Designing a minibinder against TniQ

The target was the TniQ protein from Cyanophyceae, possibly a single domain of it.

Target sequence: MSDTNDVQPWLFPVEPYEGESFSHFLGRFRRRNHLSPNTLGDLAGIGGVVARWERFHLNPFPTDQEFQALADVVGVDSLRLRAMLPPNGTGMKCDPIRLCGACYGEVPCHRRSWQYKSVWKCDKHQLKLISKCPNCRAKFKMPALWEFGCCHRCRLPFEAIAKYQKMA

Starting binder sequence: MSYRERLLEIVDRLAEVAERDGVPSPAGSPEARALAEEAVELILANKRRYPSKSALMGIAYAIADYLLEKGLDIQEMVDELERRL

Structure prediction before any mutation:
Amino acid sequence: MSDTNDVQPWLFPVEPYEGESFSHFLGRFRRRNHLSPNTLGDLAGIGGVVARWERFHLNPFPTDQEFQALADVVGVDSLRLRAMLPPNGTGMKCDPIRLCGACYGEVPCHRRSWQYKSVWKCDKHQLKLISKCPNCRAKFKMPALWEFGCCHRCRLPFEAIAKYQKMA
Amino acid sequence: MSYRERLLEIVDRLAEVAERDGVPSPAGSPEARALAEEAVELILANKRRYPSKSALMGIAYAIADYLLEKGLDIQEMVDELERRL
């Protein structure tokens, strides 16, 4: 990092939420600093991988070099950044995107565990995860695009979805 | 110090002037005007750090959003920066 400390052109840090998915964090960071995924990748010297990672396309898995370069650029400790990736060997679903409205109301982020193949419910609230807006039935967009915390089609707030989720 | 630290310091000072004086734009404050001009010059002096014009303008837009939340409209600074690229 010492050789590149003069090439950090963004201004505003973004603090990861506990349990936040990599996709959701990258979207928040990019919006705060008006960056596209490709521009962030260019700043980190890792090319076009950021857009792929935002879609949960993690095969091939981020290399240690790619991840450290991104961590240096975004200014977040690399262990904290790694905590947003799935544990090694964890099966992931990149589609559909799922959420718990009750969790979102408490901490406004997409959680990485909501995309694990083995996870179907929110453990904290004992609610089944939901994959479509209960008001308009639209599928949720990738979490990097969750700018307003609501369904992109009908604007139902994600926290309001909690009352439509079924008990697990 | 570093480019990022110097730019953040200018932005923080602009935010302080906005909150202290309540002026809606730099035109209403010699101090805010001088700080905005300093920011433009600093960004331009460092333009080669950016991979593209749009990346550079992204910083200006981020600063503008932040300062507008504080009540200070720096659109003139943003426009000047874009003209001089």

All structures and changes in binding were computed, and none was checked by experiment.

Trial 1. G58→S, in the binder's third helix, was predicted to diminish binding greatly. The glycine had only grazed target N33 and H34, and the serine variant could not be placed reliably on the target. Such light contacts did not explain so large a loss. The starting design remained the current lead.

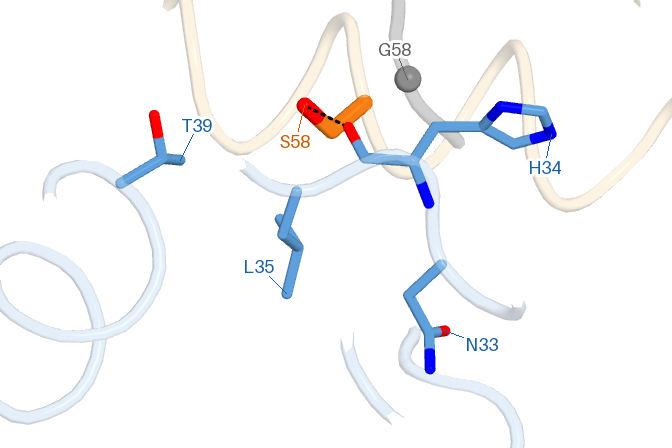
G58→S near target N33 and H34, with the old side chain gray, the new one orange and target residues blue. Here and below, any dashes link polar atoms that lie close in one sampled model; the text goes by what most predictions agree on, which may be fewer bonds.

Trial 2. With A62→L, also in the third helix, the binder was predicted to bind far worse. Alanine had rested against target F12 and N33, whereas leucine gave no dependable complex. Its branched side chain probably needed more room than the site offered.

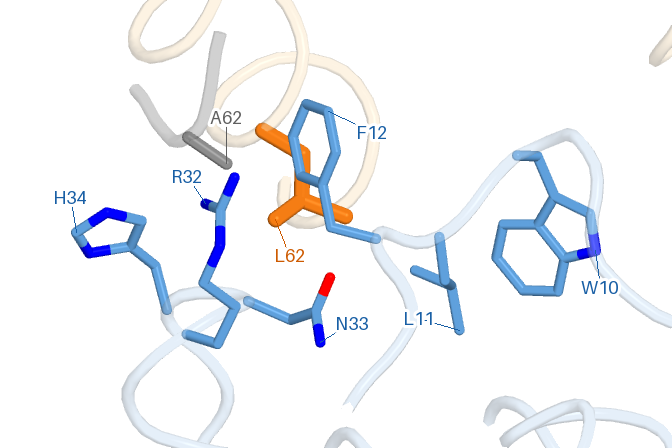
A62→L among target F12, R32, N33 and H34.

Trial 3. A62→G was computed to be unfavorable. It removed the methyl group that met target F12 and N33, and the binding mode became uncertain. Lost packing and glycine's tendency to loosen helices may both have contributed.

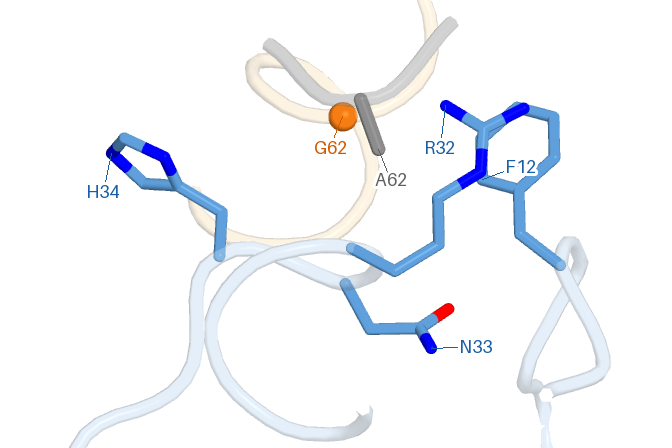
A62→G beside target F12 and N33.

Trial 4. The third-helix substitution D65→N was predicted to diminish binding. Aspartate had lain against target H34 and hydrogen-bonded to it, but the asparagine variant had no reliable placement. Since the two are similar in size, the charged carboxylate was probably the better partner for histidine.

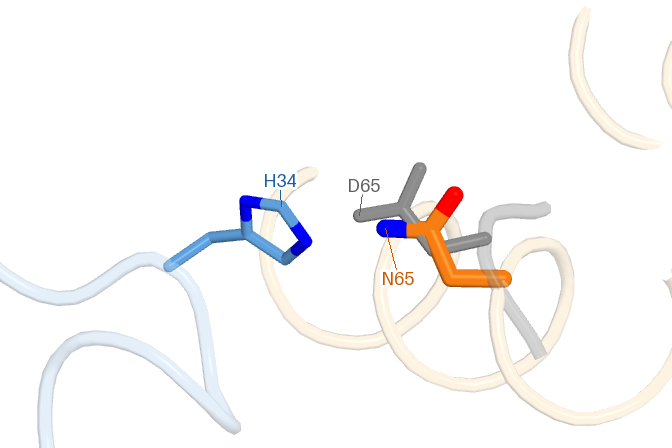
D65→N beside target H34.

Trial 5. R4→M, in the first helix, was computed to be strongly unfavorable. Arginine had touched target Q8 and hydrogen-bonded to the backbone of target W10. Methionine's side chain cannot donate such a bond, which may explain why no convincing complex emerged.

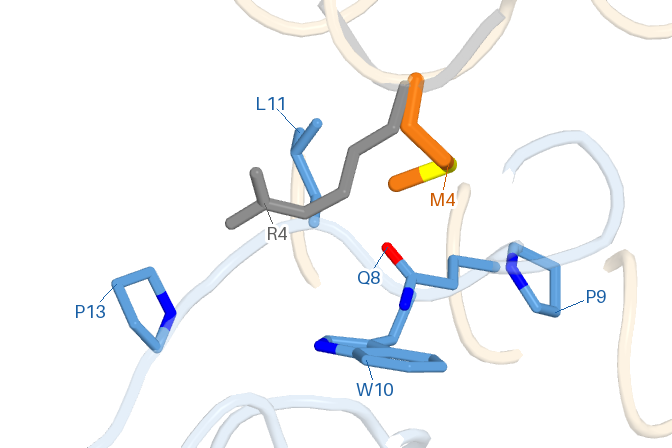
R4→M laid onto the earlier design's pose, near target Q8, P9 and W10.

Trial 6. Together, V17→I and G58→S were predicted to boost binding. Binder S58 now lay against target H34 and hydrogen-bonded to its backbone, while position 17, in the first helix, made no lasting target contact before or after. Because serine alone had fared badly, isoleucine may have helped indirectly, by adjusting the binder's internal packing. This variant became the current lead.

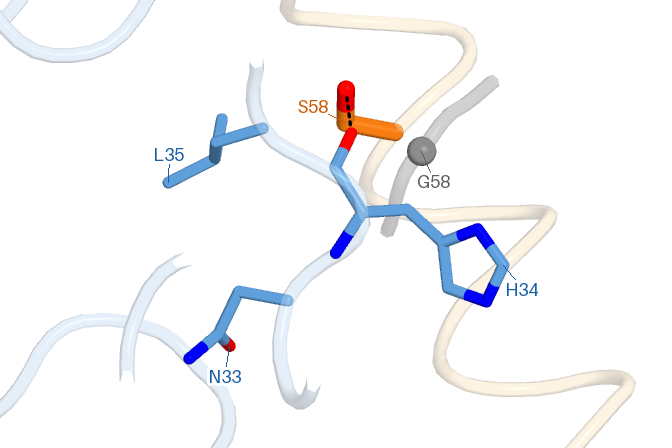
G58→S beside target N33, H34 and L35.

Trial 7. The A62→Q variant was predicted to bind much worse than the current lead. Alanine's fit against target F12 and N33 gave way to an uncertain complex. Like leucine, glutamine was probably too large.

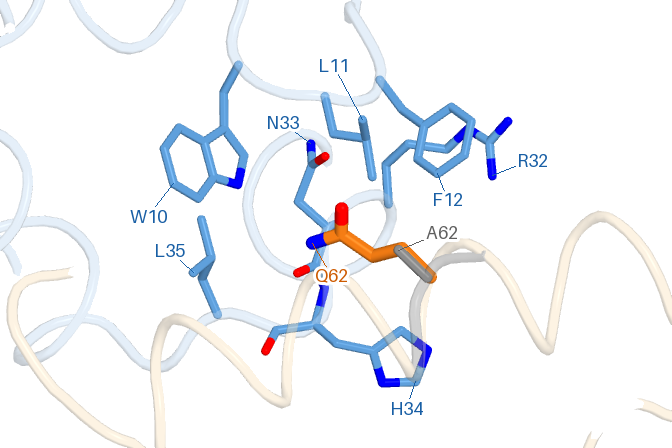
A62→Q laid onto the earlier design's pose, near target F12 and N33.

Trial 8. Combining E5→A with Y50→S was computed to be highly unfavorable. Binder E5, in the first helix, had no persistent target contact, but the loop residue Y50 had leaned on target W10. The variant could not be positioned with confidence. Losing the aromatic ring was a plausible cause, although the substitutions were not separated.

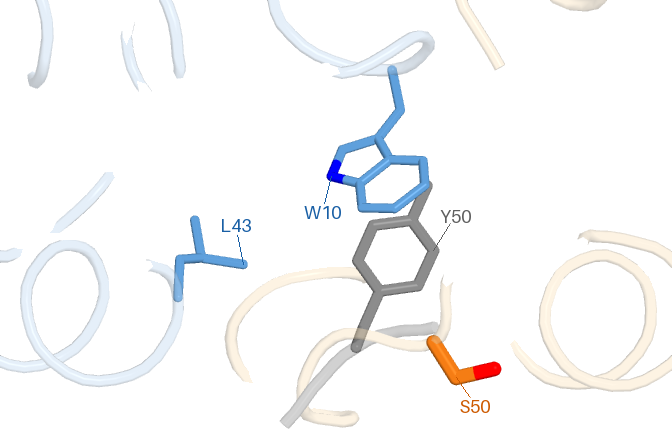
Y50→S near target W10 and L43.

Trial 9. R4→F was predicted to diminish binding. Phenylalanine settled against target P9 and W10, giving up arginine's contact with target Q8 and its hydrogen bond to the P9 backbone. Binder L8 also parted from target L11, and binder Y50 from target W10. Aromatic packing apparently did not repay these losses.

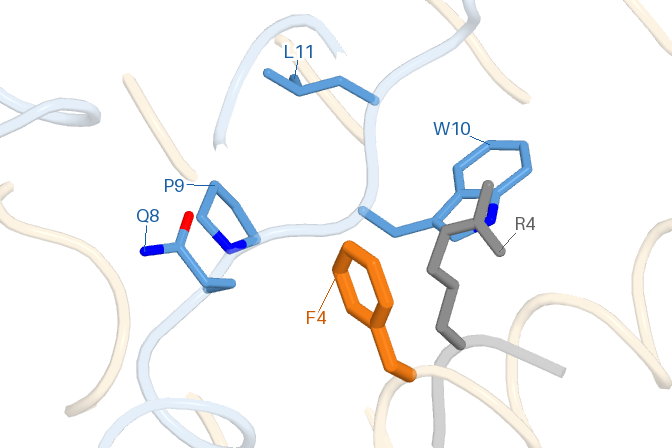
R4→F beside target Q8, P9 and W10.

Trial 10. With N46→P and A62→S, the binder was predicted to bind far worse, and no trustworthy complex was found. Binder N46 had no steady target contact, but proline could have distorted the second helix. Serine put a polar hydroxyl where alanine had met target F12 and N33. Either could have been responsible.

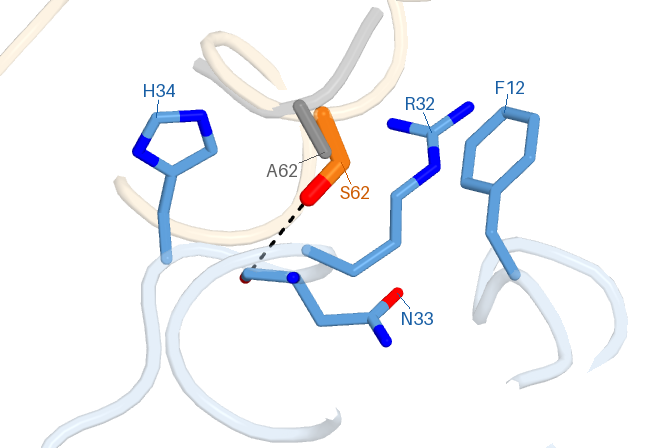
A62→S beside target F12 and N33.

Trial 11. I59→P, in the third helix, was predicted to boost binding greatly. Proline touched target W10 as isoleucine had, but the binder shifted. Binder Y3 gained packing against target P9 and W10, and binder R4 against W10. In exchange, binder L8, Y50 and S58 lost packing against target L11, W10 and H34, respectively. Proline is often tolerated near the start of a helix, and its compact ring may have let the binder settle better around the tryptophan. The variant became the current lead.

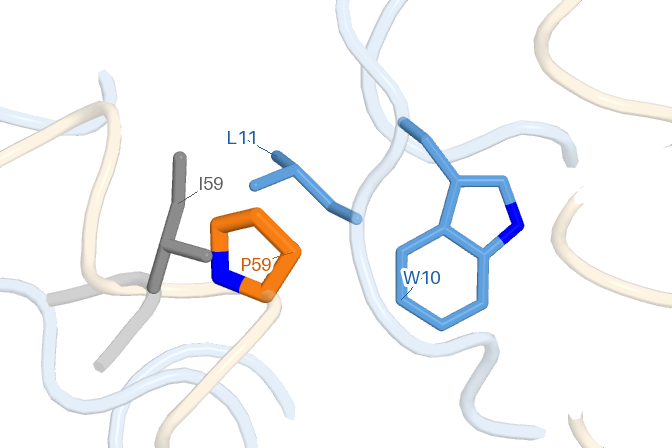
I59→P beside target W10 and L11.

Trial 12. The pair L7→M and D65→A was computed to be unfavorable. In the first helix, methionine kept leucine's contact with target W10, whereas alanine at 65 lost the hydrogen bond to target H34. Binder S58 gained contacts with that histidine, and binder R4 traded packing against target P9 for a bond to the target V73 backbone. The missing carboxylate was a likely cause, consistent with trial 4, though methionine may have contributed.

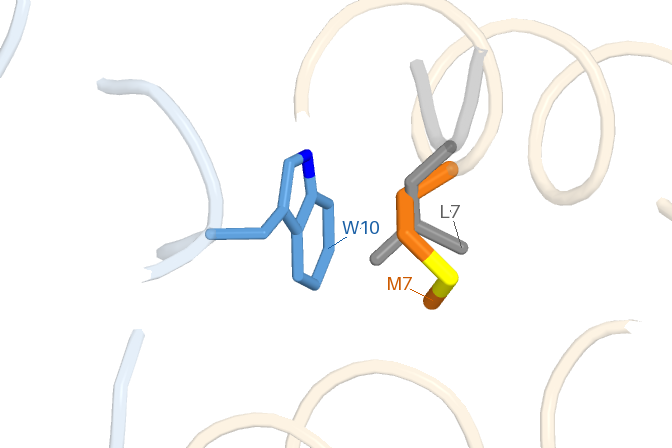
L7→M beside target W10.

Trial 13. R4→M with A62→M was predicted to diminish binding severely, leaving no reliable binding mode. Binder R4 had contacted target Q8, P9 and W10, with hydrogen bonds to target P9, W10 and D72, while binder A62 had met target F12. Lost hydrogen bonds and crowding probably combined, but their shares were unknown.

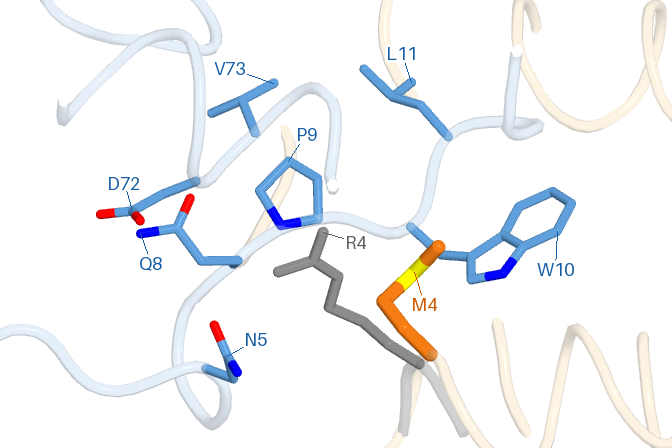
R4→M laid onto the earlier design's pose, near target Q8, P9, W10 and D72.

Trial 14. The L7→F variant was predicted to bind much worse. Phenylalanine still touched target W10, but binder R4 and V11 no longer packed there, and R4 lost its bond to the target D72 backbone. New contacts of binder A62 with target N33 and binder I63 with target F12 did not compensate. The larger ring seemed to displace its neighbors around the tryptophan.

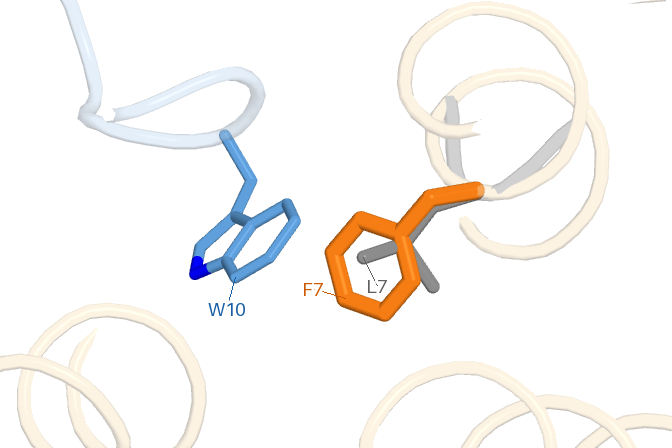
L7→F beside target W10, with the old binder laid onto the new pose.

Trial 15. R49→N, in the second helix, was computed to be very unfavorable. Arginine had stretched along target D6 through P9, hydrogen-bonding to the D6 and Q8 backbones. Asparagine kept only the contacts with target V7 and Q8, probably for lack of reach. Binder R4 also lost its bond to target P9, and binder V11 its contact with target W10.

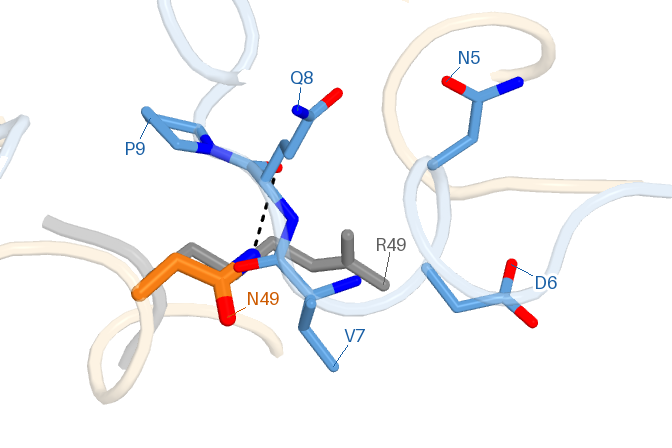
R49→N along target D6, V7, Q8 and P9.

Trial 16. A15→K, in the first helix, was predicted to diminish binding. Neither residue touched the target consistently, yet packing was lost between binder R4 and target P9, and between binder V11 and target W10. The effect appeared indirect, and the contacts did not reveal its origin.

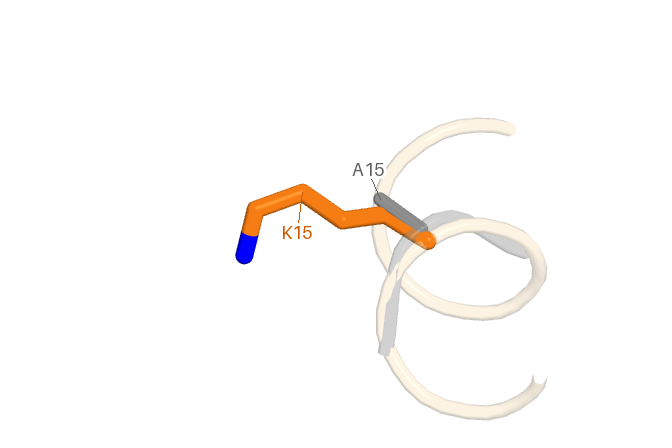
A15→K, with the old binder laid onto the new pose and no target residue close enough to draw.

Trial 17. With Y50→F and D65→I, the binder was predicted to bind far worse. Tyrosine had touched target P9 and hydrogen-bonded to the target W10 backbone, and phenylalanine kept neither contact. Isoleucine merely brushed target H34, without aspartate's hydrogen bond. The binder shifted, gaining some contacts but pulling its Y3 away from target P9 and W10. Both lost polar groups may have mattered.

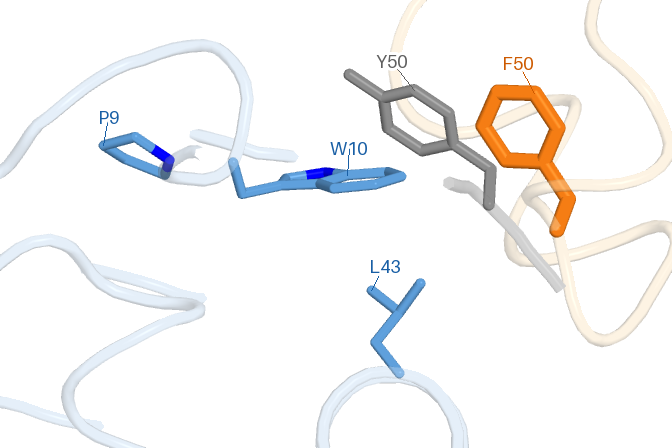
Y50→F near target P9, W10 and L43.

Trial 18. S29→I, in a binder loop, was computed to be favorable. Neither residue made a lasting target contact, although binder R4 gained a hydrogen bond to the target V73 backbone. How the distant substitution helped was unclear. It was kept in the current lead.

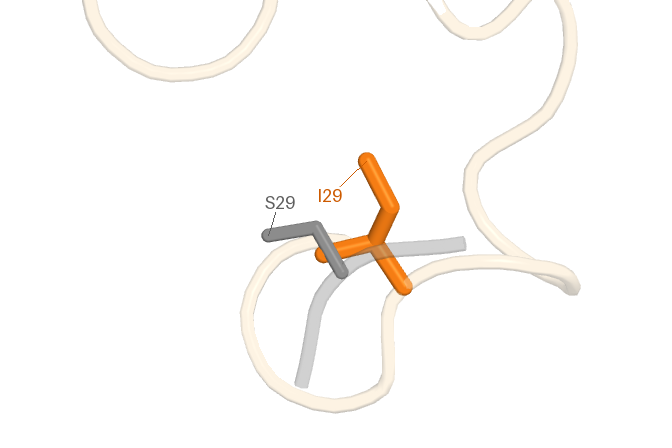
S29→I, with no target residue close enough to draw.

The best design carried V17→I, S29→I, G58→S and I59→P. Its interface was modelled with confidence, and it was predicted to bind far better than the starting binder.

Final sequence: MSYRERLLEIVDRLAEIAERDGVPSPAGIPEARALAEEAVELILANKRRYPSKSALMSPAYAIADYLLEKGLDIQEMVDELERRL

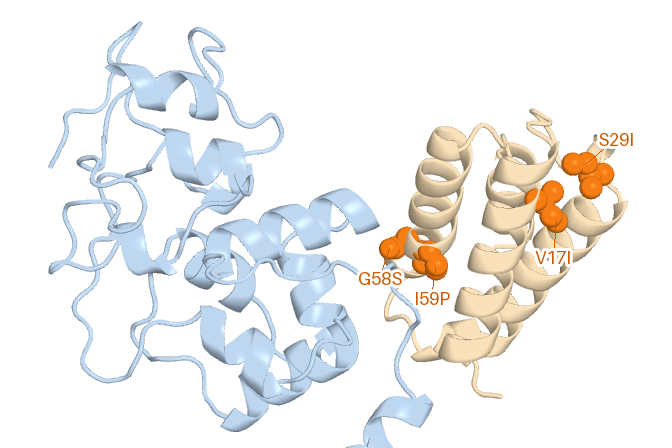
The final complex, with the target pale blue, the binder pale orange and side chains that differ from the start as orange spheres.

The predictions favor a binder that surrounds target W10 with closely fitted, largely nonpolar side chains, here Y3, L7, V11, P59 and I63. They also favor hydrogen bonds to exposed target backbone: long arginines at binder positions 4 and 49 reach target D6, Q8, P9, D72 and V73, and binder Y50 reaches target W10.

Along the third helix, the preferred residues are alanine at 62 against target F12, aspartate at 65 for target H34, and serine at 58, accompanied by binder I17, for the backbone around target N33. Binder Y61, Y66 and E69 meet target H34, F12 and R32, respectively, and binder P51 and A55 cover target L43, though none of these was varied. The predictions argue against anything larger or smaller than alanine at 62, phenylalanine at 7, lysine at 15, and replacing the hydrogen-bonding side chains at 4, 49, 65 and probably 50.